Engineer: A lone methionine on a loop stands out among the many charged residues of this site, on a nucleotidyltransferase family protein from Coriobacteriia.

The target sequence is MANSFESSLGGHVGPKDLTDTLGHRASRVLGIGELRQIIVPLARRRRIASVSIFGSYARGEADADSDIDILVDRGGGKLTRILGLGTEVERATGKTVDIYDISELMPGPFREAVLREKFDL

The starting minibinder, 85 residues long, is MSLKEVVENQFQVTEAEALRVLDELEKYAEAGLSEGPETEEARFFYENLKEDVKEAREGFEEGDPEALDDFIGIVKRVLRFEAAQ

Predicted complex (target, then binder):
């Protein structure tokens, strides 16, 4: 099923190549370099200097259906700024994104796993 | 409009619709806290959600051009929490 992300590429008669590019990203595992090139500029636009991945992408275990798990350290900025970054990355990749600031990780095993696994972009 | 529909139609969601959803999410978080969350994880989620709603509402009030994307991010977090319950 085509998602609204794909159908919202302007509503114009545009080149099919753009639609194919998003479909190709959504149907495969993205490389770390590719993730860096997508995520870092979007994070910079939102003044987020520190961005990492964790989870299956960081462990090298991702498959085509894997979420992109993102950790940021925004240093006390507004929390909502990171949520919009997640939304933009989903649009660029066609992947589901789960994004957290370090301050949102409750102390415990999950936080410990995230900090152990993270890979800085 | 359900939360899933908000995400599915995110490019067509208006500010007025988003603000109505934020009102419902605030009530949802307040009810979750008032009813006594069963876990500290749930308490933490509801408390963060109240702060998220406050900040998102402020973004719309300030005319922040990214406010709608931030709102969509909040809805996705709630959907993830609901799926884990």
């Amino acid at each position: 099923m085509a998602n609204s992300f794909e159908s919202s590429l302007g509503g114009h008669v545009g080149p099919k190549d753009l639609t194919d590019t998003l479909g190709h990203r959504a149907s495969r595992v993205l490389g770390i370099g590719e993730l860096r090139q997508i995520i870092v500029p979007l994070a910079r636009r939102r003044r987020i200097a520190s961005v990492s991945i964790f989870g299956s992408y960081a462990r090298g275990e991702a498959d085509a259906d894997s979420d992109i798990d993102i950790l940021v350290d925004r240093g006390g900025g507004k929390l909502t700024r990171i949520l919009g970054l997640g939304t933009e990355v989903e649009r660029a990749t066609g992947k589901t994104v789960d994004i957290y600031d370090i301050s949102e990780l409750m102390p415990g095993p999950f936080r410990e796993a995230v900090l152990r696994e993270k890979f800085d972009l | 409009m359900s939360l899933k529909e908000v995400v599915e139609n995110q490019f067509q969601v208006t500010e007025a619709e988003a603000l109505r959803v934020l009102d419902e999410l605030e009530k949802y978080a307040e009810a979750g806290l008032s009813e006594g969350p069963e876990t500290e994880e749930a308490r933490f989620f509801y408390e963060n959600l109240k702060e998220d709603v406050k900040e998102a509402r402020e973004g719309f009030e300030e005319g922040d051009p990214e406010a709608l994307d931030d709102f969509i991010g909040i809805v996705k977090r709630v959907l993830r929490f609901e799926a884990a319950q």

How is each replacement judged?

Analyst: Against the incumbent, the best design so far. All structures and effects on binding here are computed predictions, not measurements.

Engineer: What does D70Q, in binder helix 4, do?

Analyst: Predicted affinity is lower. D70 forms a salt bridge with target R46, rests against T80 and hydrogen-bonds to the G84 backbone. The glutamine variant cannot be placed reliably, which suggests that this spot needs aspartate's charge, its short reach or both.

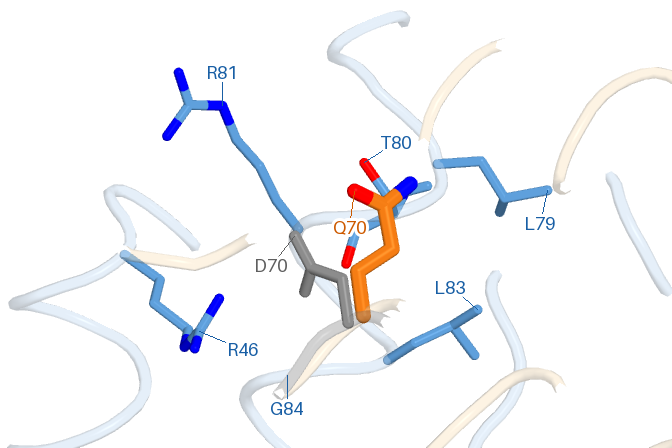
D70Q overlaid on the earlier pose near target R46, T80 and G84, with the old side chain gray, the new one orange and target residues blue. Each close-up shows one of several predicted models, with close polar atoms joined by dashes; the text follows the consensus of the predictions, so the two can differ.

Engineer: And I72M, on the same helix?

Analyst: The modelled interaction is essentially unchanged, so the incumbent stays. Isoleucine sits against target T87, whereas methionine only grazes it, and binder Q10 loses its hydrogen bond to target R91. Neither contact seems decisive.

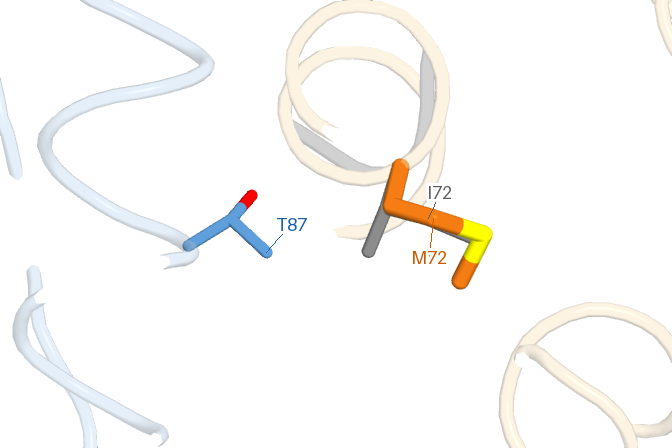
I72M beside target T87.

Engineer: What about shortening an acid in helix 4 with E66D?

Analyst: The modelled interaction gets stronger, and this becomes the incumbent. Glutamate lies against target R46 and pairs with its charge. Aspartate keeps that arrangement and adds a salt bridge to R45, although the bond from binder Q10 to target R91 goes. The shorter chain probably holds its charge where the neighbouring arginines can share it.

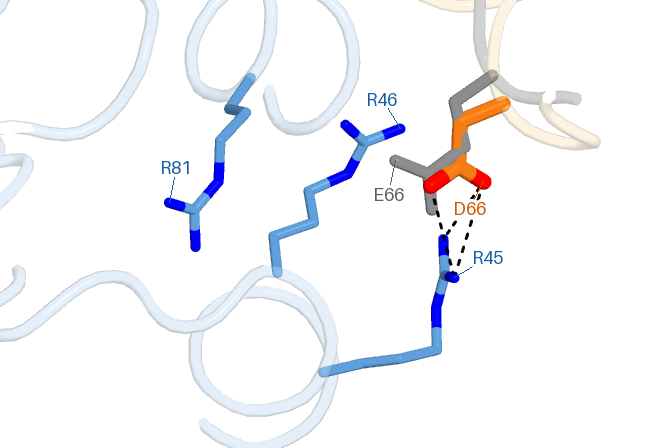
E66D with target R45, R46 and R81.

Engineer: How do E41Q in helix 3 and D69E in helix 4 fare together?

Analyst: Predicted affinity is much lower. In the incumbent, E41 leans on target M106, while D69 touches target T87, hydrogen-bonds to it through its own backbone and forms a salt bridge with R91. The variant has no dependable placement. A longer acid might bring more repulsion from nearby target E88, but this round cannot separate the replacements.

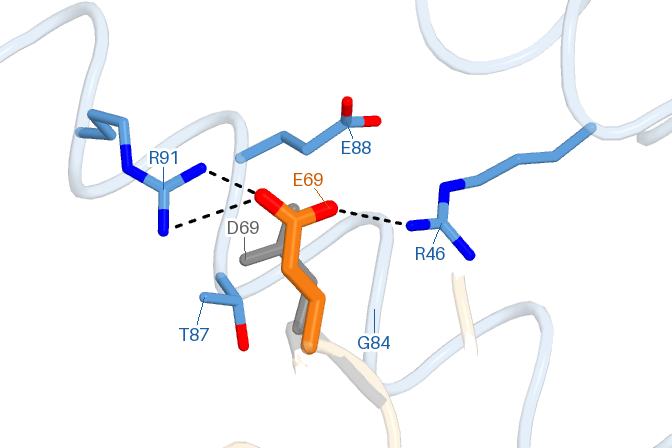
D69E near target T87, E88 and R91.

Engineer: Suppose binder position 70 takes an aromatic ring, D70Y?

Analyst: That is predicted to diminish binding sharply, and no convincing complex emerges. Tyrosine lacks the charge that pairs with target R46 and probably crowds T80 and G84. Together with the glutamine result, this points to a need for a small acid.

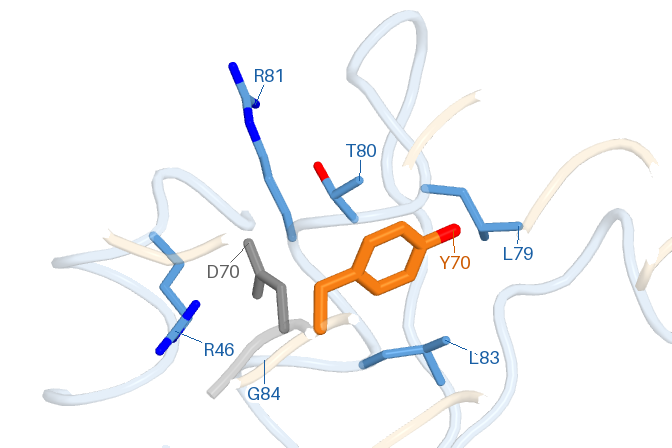
D70Y among target R46, T80, L83 and G84.

Engineer: What follows from reversing a charge in helix 3 with E55R?

Analyst: The modelled interaction gets far weaker. E55 nestles against target K78 and T80, hydrogen-bonding to T80 and the L79 backbone. With arginine, the binder's position is uncertain. Backbone NH groups at the start of a helix welcome an acceptor, which the arginine side chain cannot supply, and target K78 may also repel it.

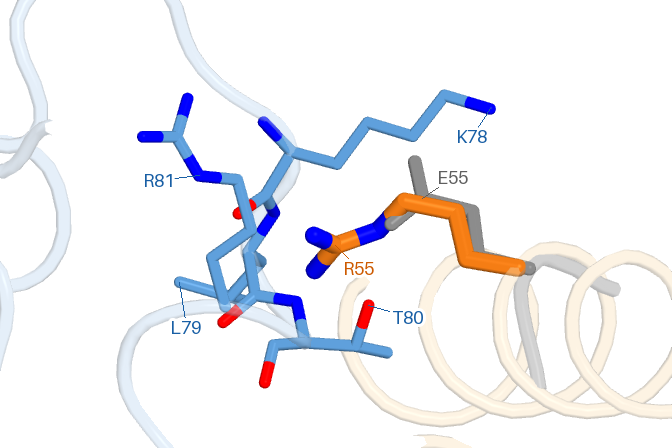
E55R overlaid on the earlier pose beside target K78, L79 and T80.

Engineer: And swapping acid for amide with D66N?

Analyst: Predicted affinity is lower. Asparagine still lies against target R46, but the salt bridges to R45 and R46 disappear. Since the shape hardly changes, charge is the likely contribution here.

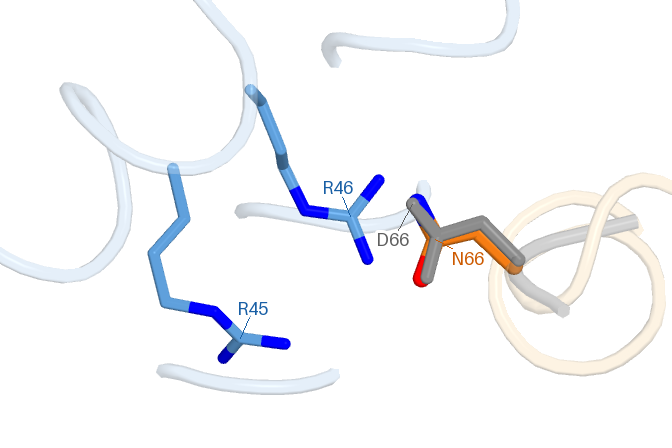
D66N beside target R45 and R46.

Engineer: What happens with D52S and E55Q, both in helix 3?

Analyst: Together they are predicted to boost binding greatly, and both enter the incumbent. Serine, like the aspartate before it, only brushes target L79, T80 and L83. Q55 stays against target K78 and T80 and hydrogen-bonds to the L79 and T80 backbone. Elsewhere, binder N48 gains a hydrogen bond to target E104, while binder D66 loses its salt bridge to target R46 and binder D70 its bond to target G84.

In the starting design, D52 lies near target E104, so serine may relieve repulsion between acids. This round alone cannot assign the credit.

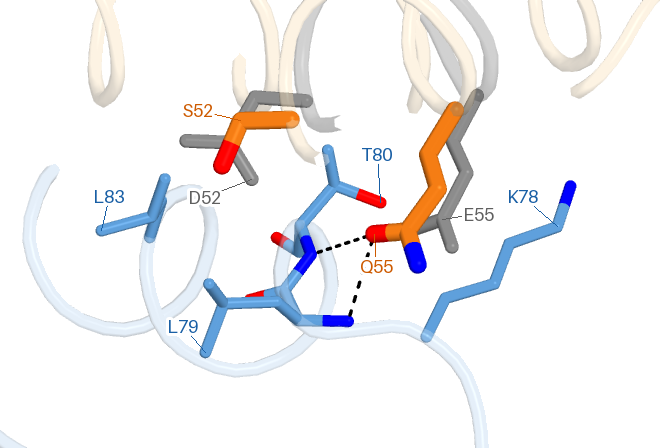
D52S and E55Q with target K78, L79, T80 and L83.

Engineer: How does R77L, in helix 4, compare?

Analyst: The modelled interaction gets weaker. R77 lies along target L83, hydrogen-bonds to the I99 backbone and forms a salt bridge with E104. Leucine keeps only the L83 contact, and binder R80 also loses its bridge to target D67. Nonpolar packing apparently does just part of arginine's job.

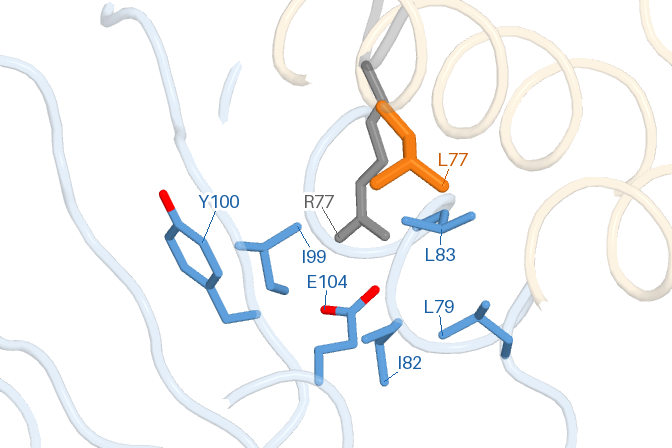
R77L near target L83, I99 and E104.

Engineer: What if F44A removes the ring from that position in helix 3?

Analyst: Predicted affinity is far lower. F44 rests on target E104 and M106, and the alanine variant finds no reliable docking arrangement. A methyl group is probably too small to cover that surface.

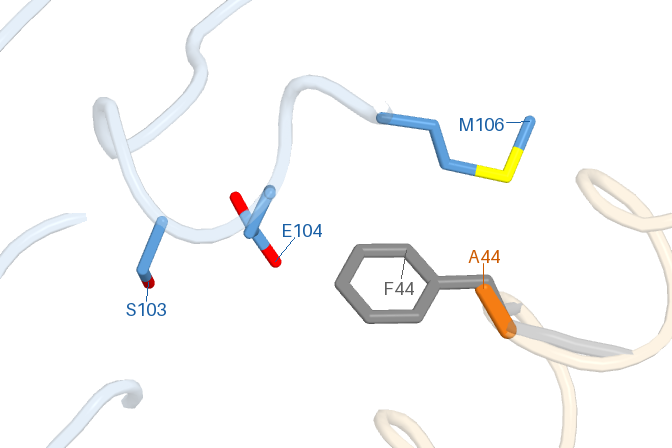
F44A overlaid on the earlier pose by target S103, E104 and M106.

Engineer: And R80L, toward the end of helix 4?

Analyst: It is predicted to diminish binding. R80 forms salt bridges with target D67 and D98 and presses against D98, whereas leucine merely skims D98. This acidic patch appears to favor a positive partner.

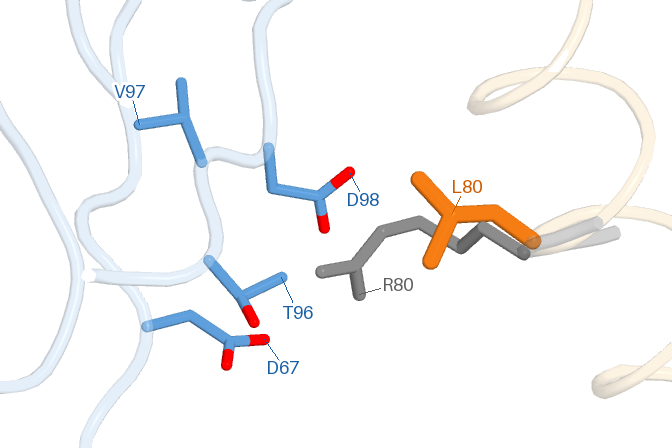
R80L with target D67 and D98.

Engineer: What does A56T do in helix 3?

Analyst: The modelled interaction gets weaker. Either side chain makes only glancing contact with target T80. Binder D70 even regains its bond to the target G84 backbone, and binder I74 settles against target L83, so the contacts do not explain the decline.

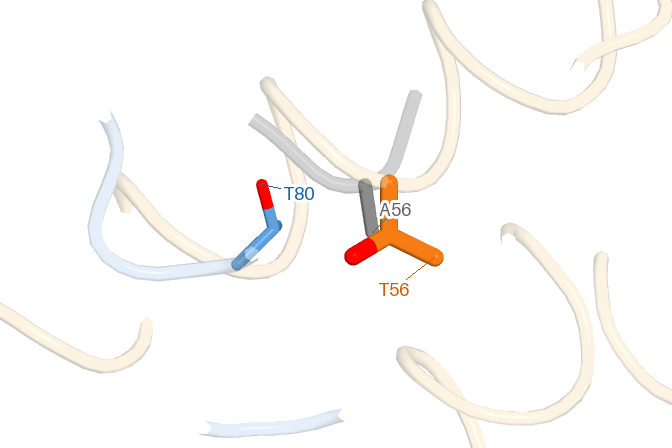
A56T beside target T80.

Engineer: How about Q12Y, in a binder loop?

Analyst: Predicted affinity is much lower. Q12 has no persistent contact with the target, yet tyrosine leaves the complex poorly defined. The contacts offer no reason, though an effect on the binder's own shape is possible.

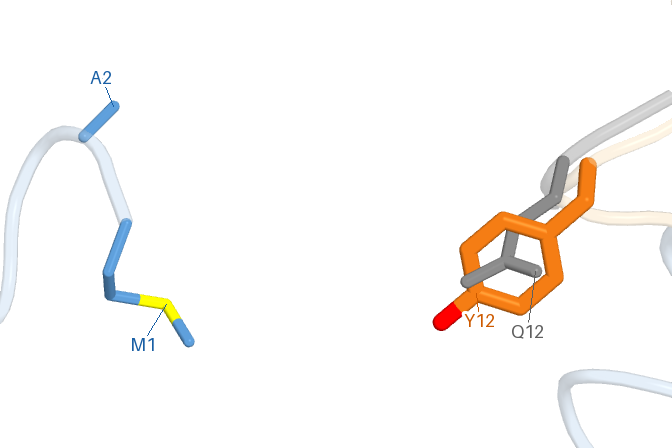
Q12Y with target M1 and A2.

Engineer: And G73P, within helix 4?

Analyst: The modelled interaction gets much weaker. The G73 backbone hydrogen-bonds to target T87, and the proline variant has no trustworthy placement. Proline lacks a backbone NH and adds a rigid ring, so it plausibly distorts the helix where the target comes close.

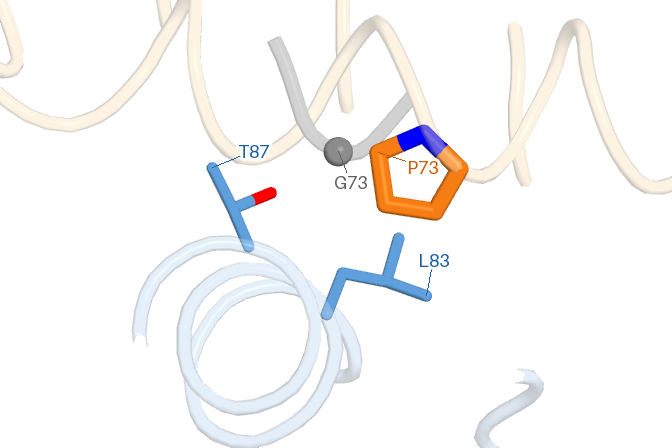
G73P near target L83 and T87.

Engineer: Back at binder position 77, what does R77V give?

Analyst: Far lower predicted affinity. Valine gives up arginine's links to target I99 and E104 and scarcely reaches L83. Binder R80 again loses its bridge to target D67, while binder E51 gains contact with target L79. Valine is shorter than leucine and less comfortable in a helix, which may explain the larger drop.

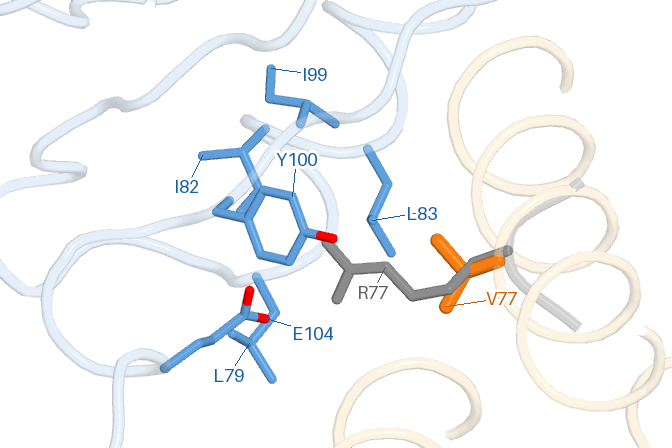
R77V near target L79, L83, I99 and E104.

Engineer: What if Q55E restores the original glutamate?

Analyst: Predicted affinity is higher, making this the incumbent. E55 keeps glutamine's contacts and adds packing against target L79 and a further hydrogen bond to T80. Binder I74 also meets target T80. A negative charge probably suits this helix start beside target K78.

The design now differs from the E66D incumbent only by D52S, so serine accounts for the earlier paired gain, which comes despite E55Q.

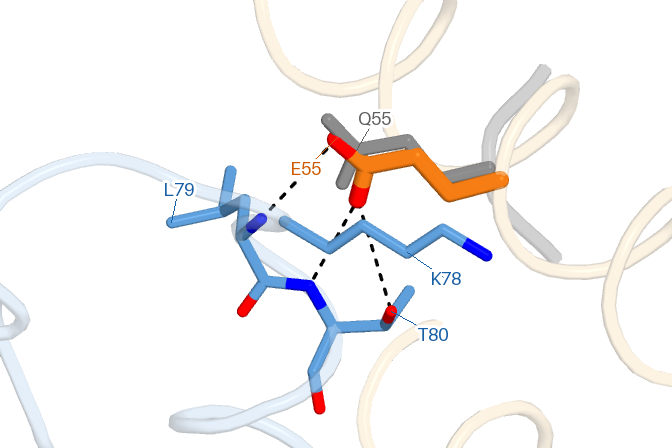
Q55E with target K78, L79 and T80.

Engineer: What comes of E38K, a charge reversal in a binder loop?

Analyst: Predicted affinity holds about level, and the incumbent stays. Neither residue engages the target consistently, which fits the indifference to charge.

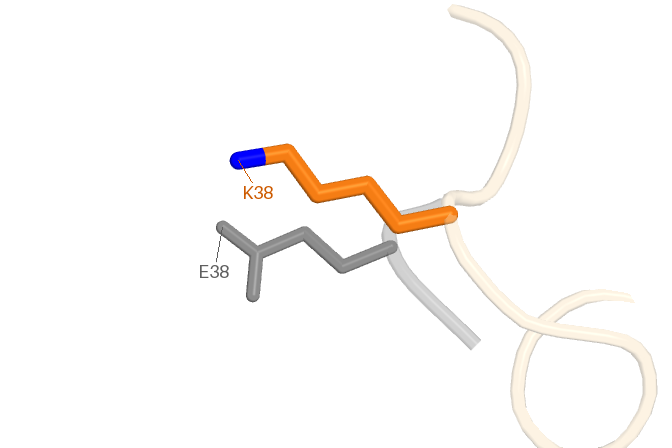
E38K, with no target residue close enough to be drawn.

Engineer: And a different ring in helix 3, F44H?

Analyst: The modelled interaction is about as strong as before, so phenylalanine remains. In this incumbent, F44 rests on target E104, while histidine lightly touches S103, E104 and M106. Set beside the alanine result, this suggests that a ring or similar bulk matters more than strongly nonpolar character.

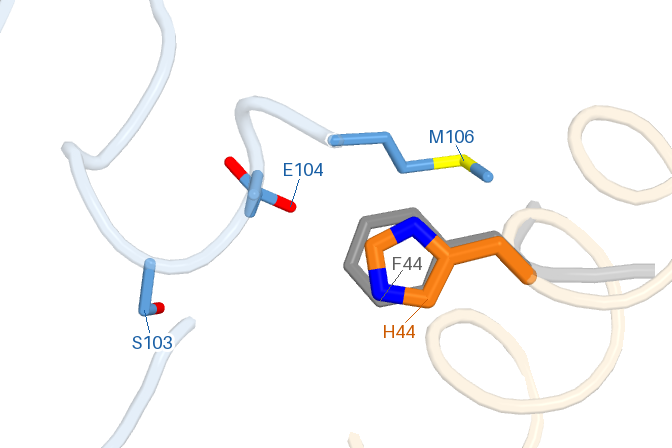
F44H by target S103, E104 and M106.

Engineer: Which design comes out best overall?

Analyst: The one carrying D52S and E66D, whose predicted affinity is far higher than the starting design's. Its sequence is MSLKEVVENQFQVTEAEALRVLDELEKYAEAGLSEGPETEEARFFYENLKESVKEAREGFEEGDPDALDDFIGIVKRVLRFEAAQ

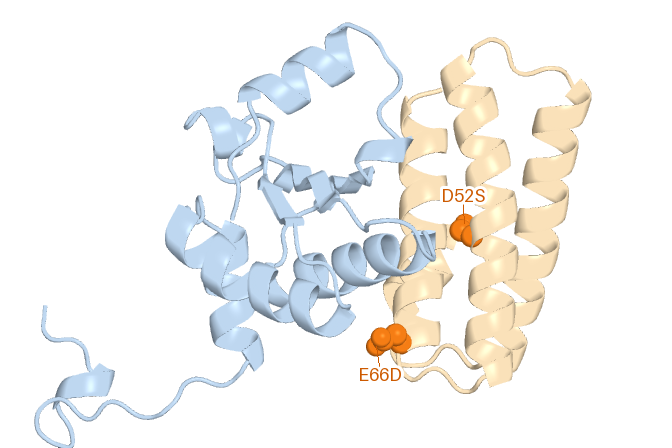
The final complex, with the target pale blue, the binder pale orange and the side chains changed by D52S and E66D as orange spheres.

Engineer: So what does this target want from a binder?

Analyst: The predictions favor helices 3 and 4 presenting charges matched to each patch. For the target's basic region, that means short acids at binder positions 66 and 70, facing target R45 and R46, and glutamate at binder 55, meeting the target backbone at L79 and T80. For the acidic region, it means arginine at binder 77, reaching across target L83 to I99 and E104, and at binder 80, facing target D67 and D98.

Elsewhere on the binder, they favor a ring at 44, serine over aspartate at 52, and keeping alanine at 56 and glycine at 73. They disfavor neutralizing or reversing the acids at 55, 66 and 70, trading the interface arginines for nonpolar side chains, trimming 44 to alanine, and placing tyrosine at 12 or proline at 73.